# Recognizing a hydrophobic surface on a bacterial acyltransferase

A broad, oily surface offers a binder plenty to bury but few directional bonds to fix its position. This is the problem posed by a site on a bacterial lysophospholipid acyltransferase family protein, where helices rich in leucine and phenylalanine lie beside loops and scattered charges. The effects reported here come from a structural model, so the structures and outcomes are plausible predictions that no experiment has checked.

Target sequence: MSVTWKKSFILRLSTFLCVLFHKSYRYRFYNTENLKQAELFHPKKAFVIASWHQNCFAGILAHAGQGIALLVSRSLDGEIVSRLANSIGLTAIRGSSRKGGREALAILVERTHDGLRSAITIDGPKGPIFEIKRGVFCISAETGAPILPMVAVGARYWTLHKSWDKFRIPKPFSKVAVLYGKPFVVTNAEILDRYEELQSRLANELHTLEIQAVNMGLTAHPPTDRSKVERDRRNRSASTAIAS

Starting 93-residue minibinder: DDDDDDDDADGDDRSILLRLKLRRAIENYKNADLDDADLEALALLIFLYLAASDDDDDDDDGDDNFFSLEDLLLLLKDAFFGFFDNDGDFYDD

Predicted complex (target, then binder):
Amino acid sequence: MSVTWKKSFILRLSTFLCVLFHKSYRYRFYNTENLKQAELFHPKKAFVIASWHQNCFAGILAHAGQGIALLVSRSLDGEIVSRLANSIGLTAIRGSSRKGGREALAILVERTHDGLRSAITIDGPKGPIFEIKRGVFCISAETGAPILPMVAVGARYWTLHKSWDKFRIPKPFSKVAVLYGKPFVVTNAEILDRYEELQSRLANELHTLEIQAVNMGLTAHPPTDRSKVERDRRNRSASTAIAS
Amino acid sequence: DDDDDDDDADGDDRSILLRLKLRRAIENYKNADLDDADLEALALLIFLYLAASDDDDDDDDGDDNFFSLEDLLLLLKDAFFGFFDNDGDFYDD
Repeated sequence: MSVTWKKSFILRLSTFLCVLFHKSYRYRFYNTENLKQAELFHPKKAFVIASWHQNCFAGILAHAGQGIALLVSRSLDGEIVSRLANSIGLTAIRGSSRKGGREALAILVERTHDGLRSAITIDGPKGPIFEIKRGVFCISAETGAPILPMVAVGARYWTLHKSWDKFRIPKPFSKVAVLYGKPFVVTNAEILDRYEELQSRLANELHTLEIQAVNMGLTAHPPTDRSKVERDRRNRSASTAIAS
Repeated sequence: DDDDDDDDADGDDRSILLRLKLRRAIENYKNADLDDADLEALALLIFLYLAASDDDDDDDDGDDNFFSLEDLLLLLKDAFFGFFDNDGDFYDD
């Protein structure tokens, strides 16, 4: 019995399950003027949606059928990847041979020059939670396409507290709010000289969108306490240092 | 105040019944080559189980053949991210 059969079974089952969640959700989109504004920055209307890994289940499903490209794990069988993408209406991009981020970055830069609209989880795939990685800024600087901050949040959701990203899955039949932040373009000079300011700017915009969702009553959950998350990370590091 | 909670033998019983149905379905599919209709039916059963677990279900899931709510959600996350997560960030480090 091949390992490929077990992976095919799980992927096919997960596809139907994702479709059921997707069909059960009631999506509502907010600040859509920012989405239209993002289309004006690049001559081919390219943009890169930036979101936290924590909320990407809702965020990815909310953009089904909208021509938003996602990078897909190279370890998956290409036929299975195409089946899932077609079933949900997502555009998938795979590296042809690659481990490591440079090929993925190069593919996204090339395709973004050609008008690709993509979405990226800015603190993934391994975190730490809320620690923004460089790649999203590099795409904007190389292509002129704006970064479009986005928060997707269920009115009610489960949180996987044991996961590094405190991953959120909106409950079946939940309303799902999608809020777009103000788009912006990044320069190579800003990446080289003011990287931490870029990280703070994007993180603050995403936090502001989360607070907006709470203030508008779009979720029953309080906003993320980022200070608590940072303390929890620091306490784990201190515990390791004590052991040394 | 009476208990809204009815304390909830009915909620727990329904969750337990769905757990038993899911366990039985997995056993029936263990060595089967399932077609898409069978997989859709299994997915619907899992979805209904998750929908019935809309509050904090119990954490007492010591049964090896039993899927806790968190275990099913982690499985869903892992399957979902098997498609996207390793390539959602272009820098490994």

All mutations are in the binder. Each design is made from, and compared with, the current lead, initially the starting sequence.

## The third helix and the binder's loops

The first design combines Phe83 to Val with Tyr91 to Phe, and predicted binding is about the same. In the third helix, valine keeps target Leu76 and Leu84 but loses Leu11 and a backbone hydrogen bond to Ser73. In the tail loop, Phe91 settles against target Ile120 and Gly135, possibly compensating.

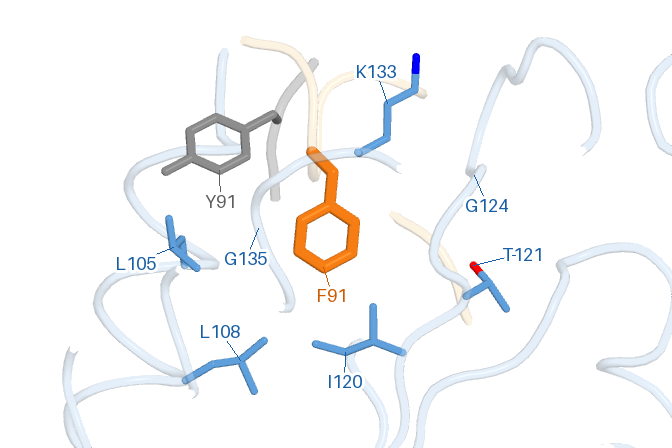
Tyr91 to Phe near target Ile120 and Gly135, with the old side chain gray, the new one orange and target residues blue. Here and below, any dashes link polar atoms that lie close in one sampled model; only those that persist from model to model count as bonds in the text.

Asn86 to His with Tyr91 to Arg leaves predicted affinity essentially unchanged. His86 finds target Leu71, while Arg91, like the tyrosine before it, only grazes the surface.

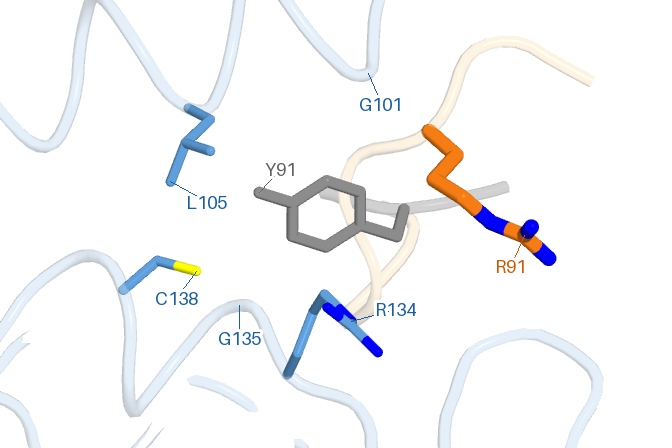
Tyr91 to Arg near target Gly101, Arg134 and Gly135.

With Ala43 to Leu and Phe80 to Leu, the binder is predicted to bind far more weakly. Ala43, in the second helix, originally lies against target Phe16 and Leu17, and Phe80, in the third, against Cys18, Phe57 and Ile60. Crowding or lost aromatic packing could be responsible, but the mutant cannot be placed reliably.

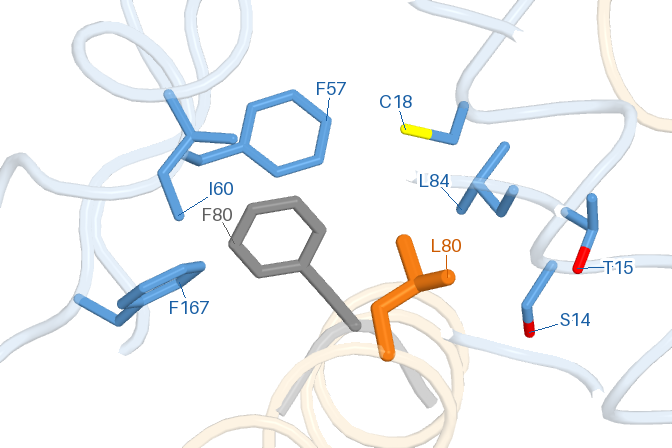
Phe80 to Leu with target Cys18, Phe57 and Ile60.

Pairing Asp54 to Ala with Asp89 to Ser makes little difference to predicted binding. In the loop after the second helix, alanine preserves the backbone hydrogen bond to target Lys171 and adds packing with Trp158. In the tail, serine loosens the contact with target Pro125.

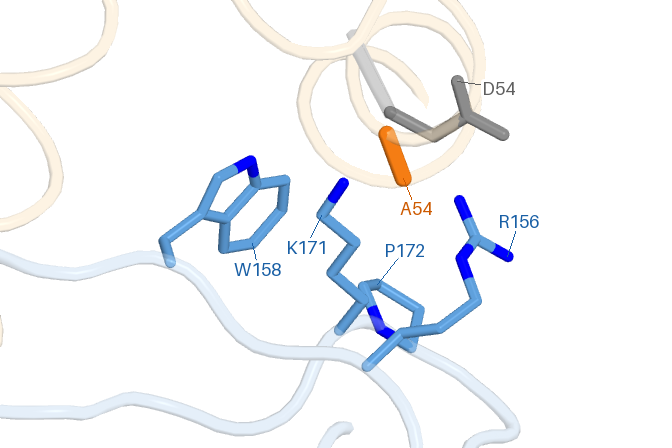
Asp54 to Ala beside target Trp158 and Lys171.

At the same positions, Asp54 to Leu and Asp89 to Gly give a design predicted to bind more weakly. Leu54 touches target Lys171 without the hydrogen bond, and Gly89 trades target Pro125 for a backbone bond to Gly101. The lost bond or glycine's flexibility may account for the cost.

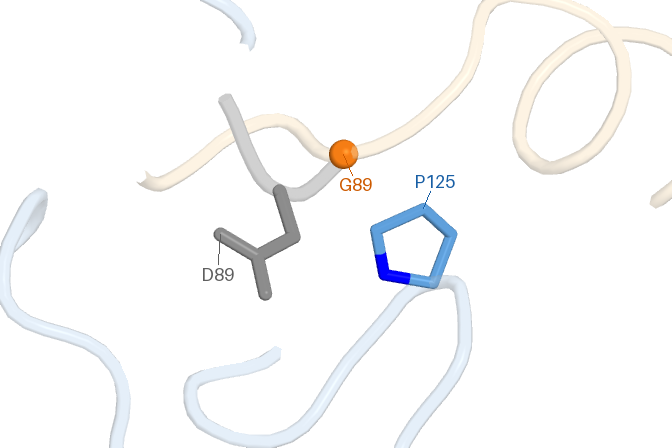
Asp89 to Gly near target Pro125, with the old binder overlaid on the new pose.

Ser53 to His and Asp89 to His leave expected affinity about level. Either residue at 53 merely brushes target Trp158, and His89 only skims target Pro125 and Lys126, suggesting that the aspartate's packing is dispensable.

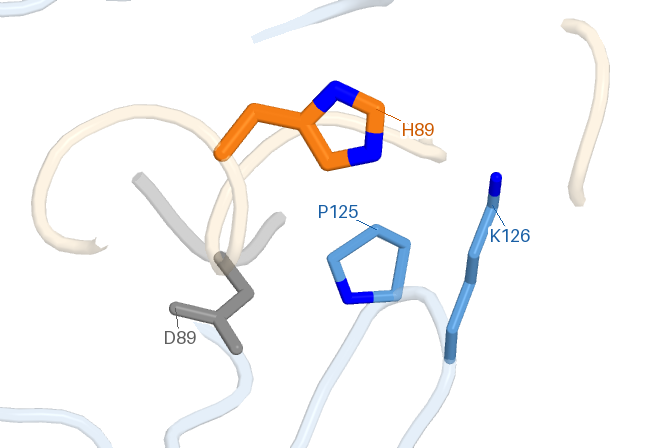
Asp89 to His near target Pro125 and Lys126, with the old binder overlaid on the new pose.

## The second helix and the target's N-terminal helix

A design carrying Leu42 to His and Asp54 to Glu is predicted to bind more weakly. Leu42 lies against target Phe9 and Leu13, an oily patch probably ill suited to polar histidine. Neither new residue holds a stable contact, so the bond to target Lys171 also disappears.

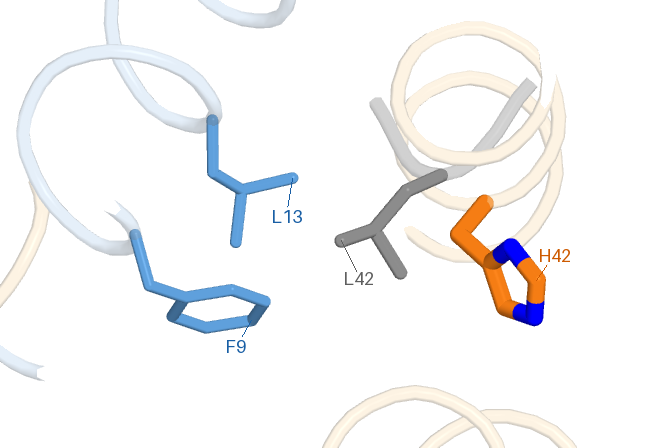
Leu42 to His beside target Phe9 and Leu13.

Asp36 to Phe together with Leu39 to Lys weakens predicted binding. The first removes the charge that pairs with target Arg12 and Arg83. The second puts a positive charge where leucine meets target Phe9, Arg12 and Phe16. An electrostatic mismatch is plausible, although the new binding geometry is uncertain.

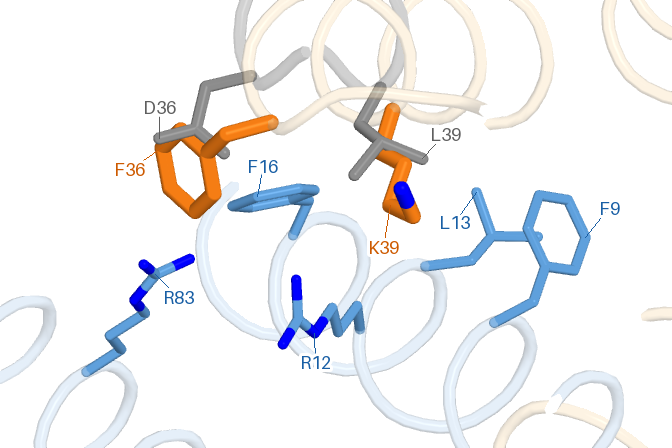
Asp36 to Phe and Leu39 to Lys with target Phe9, Arg12, Phe16 and Arg83.

## Aromatic positions in the helices and tail

After Asp85 to Phe and Asp87 to Gly, modelled affinity hardly moves. Position 85 leaves target Pro125, forms a backbone hydrogen bond with Leu71 and packs among neighbors including Ser73 and Ala104. Gly87 loses the aspartate's bond to the backbone of target Arg74, perhaps offsetting that gain.

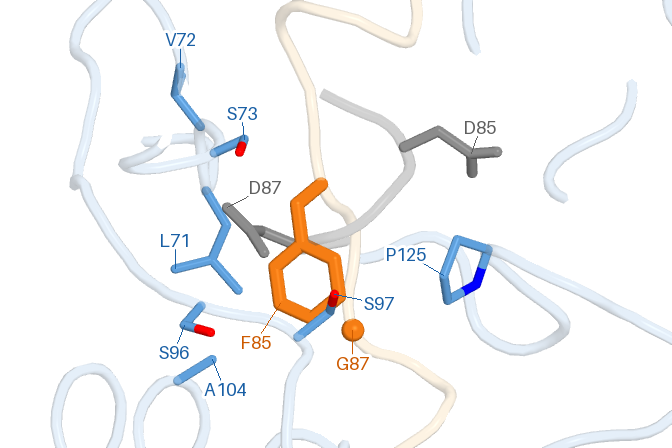
Asp85 to Phe and Asp87 to Gly near target Leu71, Ser73, Ala104 and Pro125.

Asp54 to Ala with Gly82 to Tyr is predicted to bind about as tightly as the current lead. Ala54 touches target Trp158 and Lys171, this time without the backbone bond, so losing that bond need not be costly. Tyr82 reaches target Lys7, Leu11 and Leu76 and hydrogen-bonds to the lysine, with no evident net benefit.

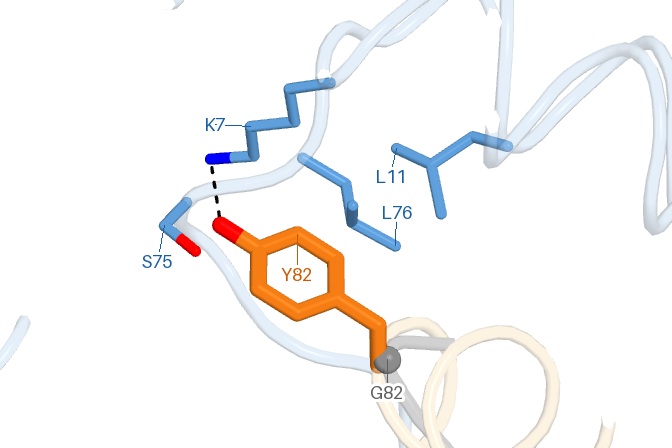
Gly82 to Tyr beside target Lys7, Leu11 and Leu76.

Combining Ala43 to Met with Phe90 to Met sharply weakens predicted binding. No dependable pose emerges. Phe90 normally occupies a target pocket lined by Leu71, Leu105, Leu108 and Ile120, which flexible methionine may fill poorly. This is also another large loss involving a bulkier residue at 43, though neither design isolates that change.

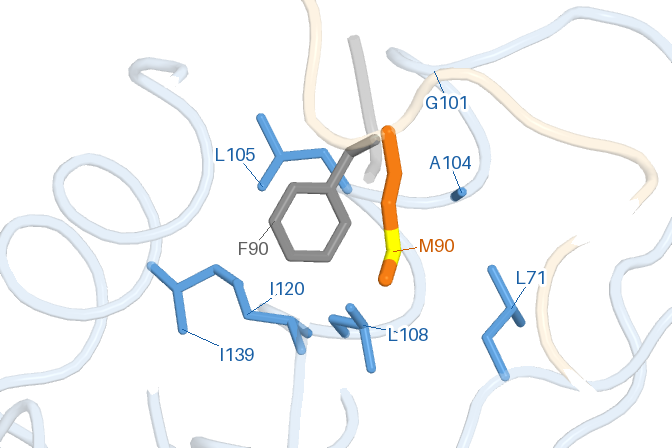
Phe90 to Met with target Leu71, Leu105, Leu108 and Ile120.

With Phe47 to Val and Tyr91 to Phe, the binder is predicted to bind more weakly. In the second helix, valine retains target Leu20, Phe21 and Pro172 but no longer reaches Ser24 or Phe173. Phe91 meets target Lys133 and Gly135. Since it was tolerated earlier, the smaller side chain at 47 is the likelier cause.

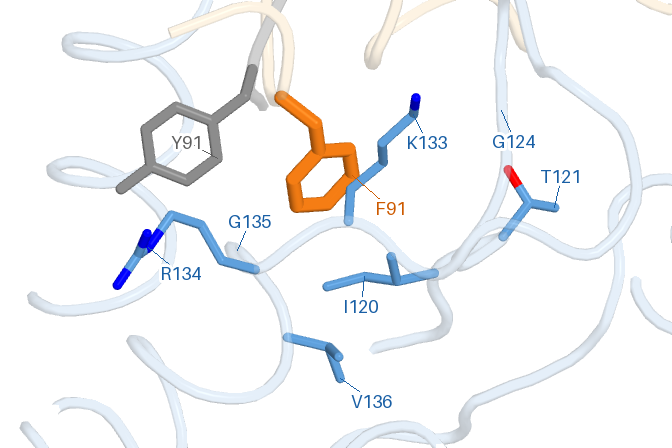
Tyr91 to Phe near target Lys133 and Gly135.

Leu76 to Gln and Phe84 to Tyr, both in the third helix, produce no clear change in predicted affinity. Glutamine exchanges packing against target Phe21 and Phe57 for hydrogen bonds to Ser14. Tyrosine keeps target Ile60 and Leu70 and bonds to the backbone of Thr121. These polar groups may be tolerated because they find partners.

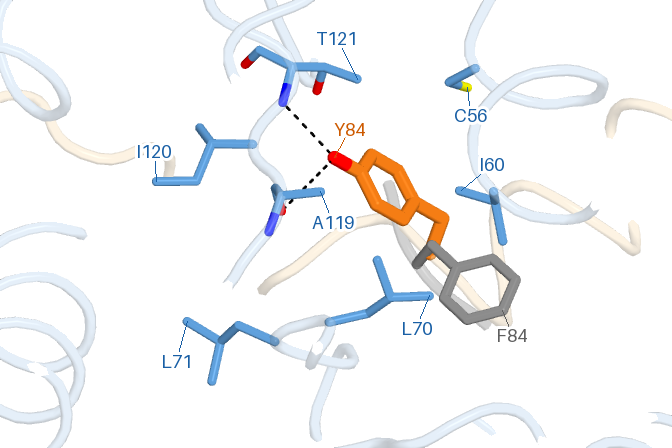
Phe84 to Tyr among target Ile60, Leu70 and Thr121.

Asp36 to Glu with Phe90 to Tyr leaves computed binding much as it was. Glutamate maintains the salt bridge to target Arg12. Tyr90 retains only target Leu71 from the pocket, so the contacts do not readily explain the tolerance.

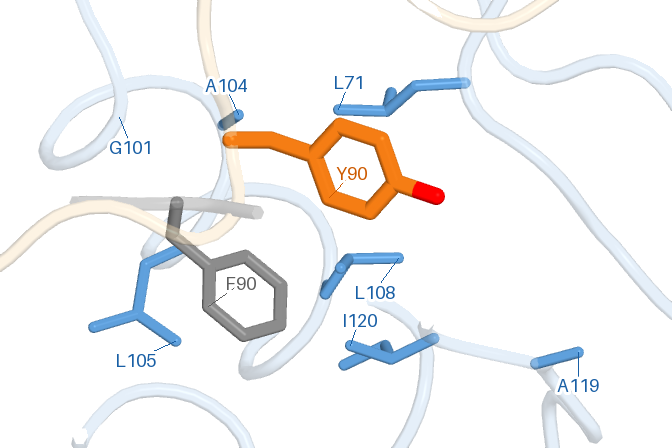
Phe90 to Tyr near target Leu71, Leu105 and Ile120.

A design with Ala32 to Gly and Asp85 to Phe is predicted to bind more tightly and becomes the current lead. Phe85 again leaves target Pro125 to pack and form a backbone bond with Leu71. Loop position 32 makes no lasting contact before or after, but binder Leu22 and Ile26 now reach target Phe9, and Ile26 also meets Trp5. Glycine may let the first helix shift, although neither mutation is tested alone.

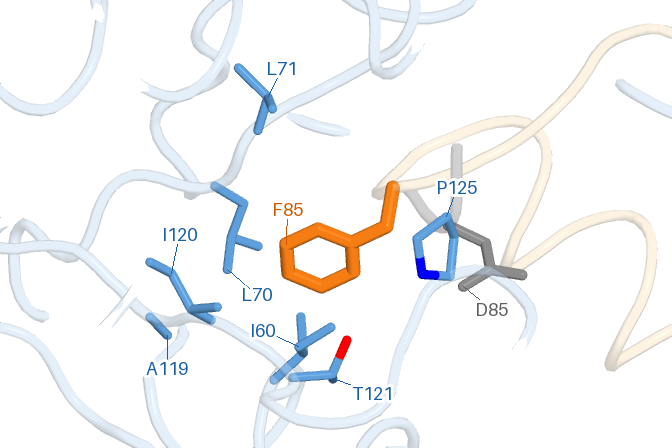
Asp85 to Phe near target Leu71, Thr121 and Pro125.

## The helix faces at target Phe9 and His53

Added to this lead, Leu39 to Ala and Phe81 to Glu give a design predicted to bind far more tightly, and both are kept. Alanine stays against target Phe9 and Arg12 while swapping Phe16 for Leu13. Binder Tyr29 and Lys30 now engage target Val3, and Tyr29 bonds to the backbone of target Lys6, as the contacts of binder Leu22 and Ile26 lapse. The smaller residue at 39 may permit this rearrangement. Glu81 keeps target His53, loses Cys56 and Phe167, and approaches the like charge of Asp165, so its own contacts do not explain the gain.

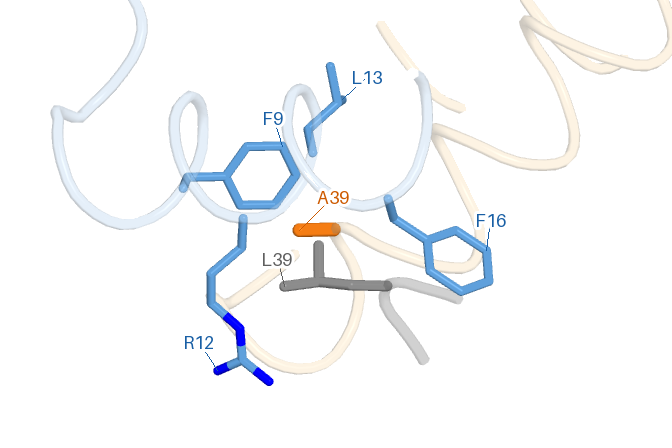
Leu39 to Ala beside target Phe9, Arg12, Leu13 and Phe16.

## The assembled interface

The best design overall carries Ala32 to Gly, Leu39 to Ala, Phe81 to Glu and Asp85 to Phe. It is predicted to bind far more tightly than the start, with a confidently modelled interface in which Phe85 now rests against target Cys56, Ile60 and Thr121.

Final sequence: DDDDDDDDADGDDRSILLRLKLRRAIENYKNGDLDDADAEALALLIFLYLAASDDDDDDDDGDDNFFSLEDLLLLLKDAFEGFFFNDGDFYDD

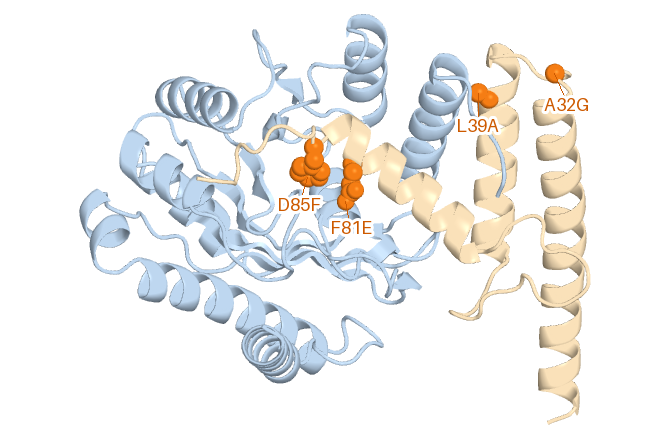
The final complex, with the target pale blue, the binder pale orange and side chains that differ from the start as orange spheres.

The predictions favor a hydrophobic binder face built from Leu42, Ile46, Phe47, Leu73 and Phe80, extended by aromatic rings at 84, 85 and 90. Around it, Tyr29 and Lys30 hold the target's N-terminus, an acidic residue at 36 sits by target Arg12, and Lys77 pairs with target Asp165. Gly32 with Phe85, and Ala39 with Glu81, are favored as pairs, while positions 53, 86 and 91 appear permissive.

The changes to avoid, each inferred from paired mutations, are extra bulk at 43, a polar residue at 42, a smaller one at 47, and lysine at 39 alongside loss of the acid at 36. Replacing the ring at 80 or 90 with a nonaromatic chain is also suspect, as is combining Leu54 with Gly89.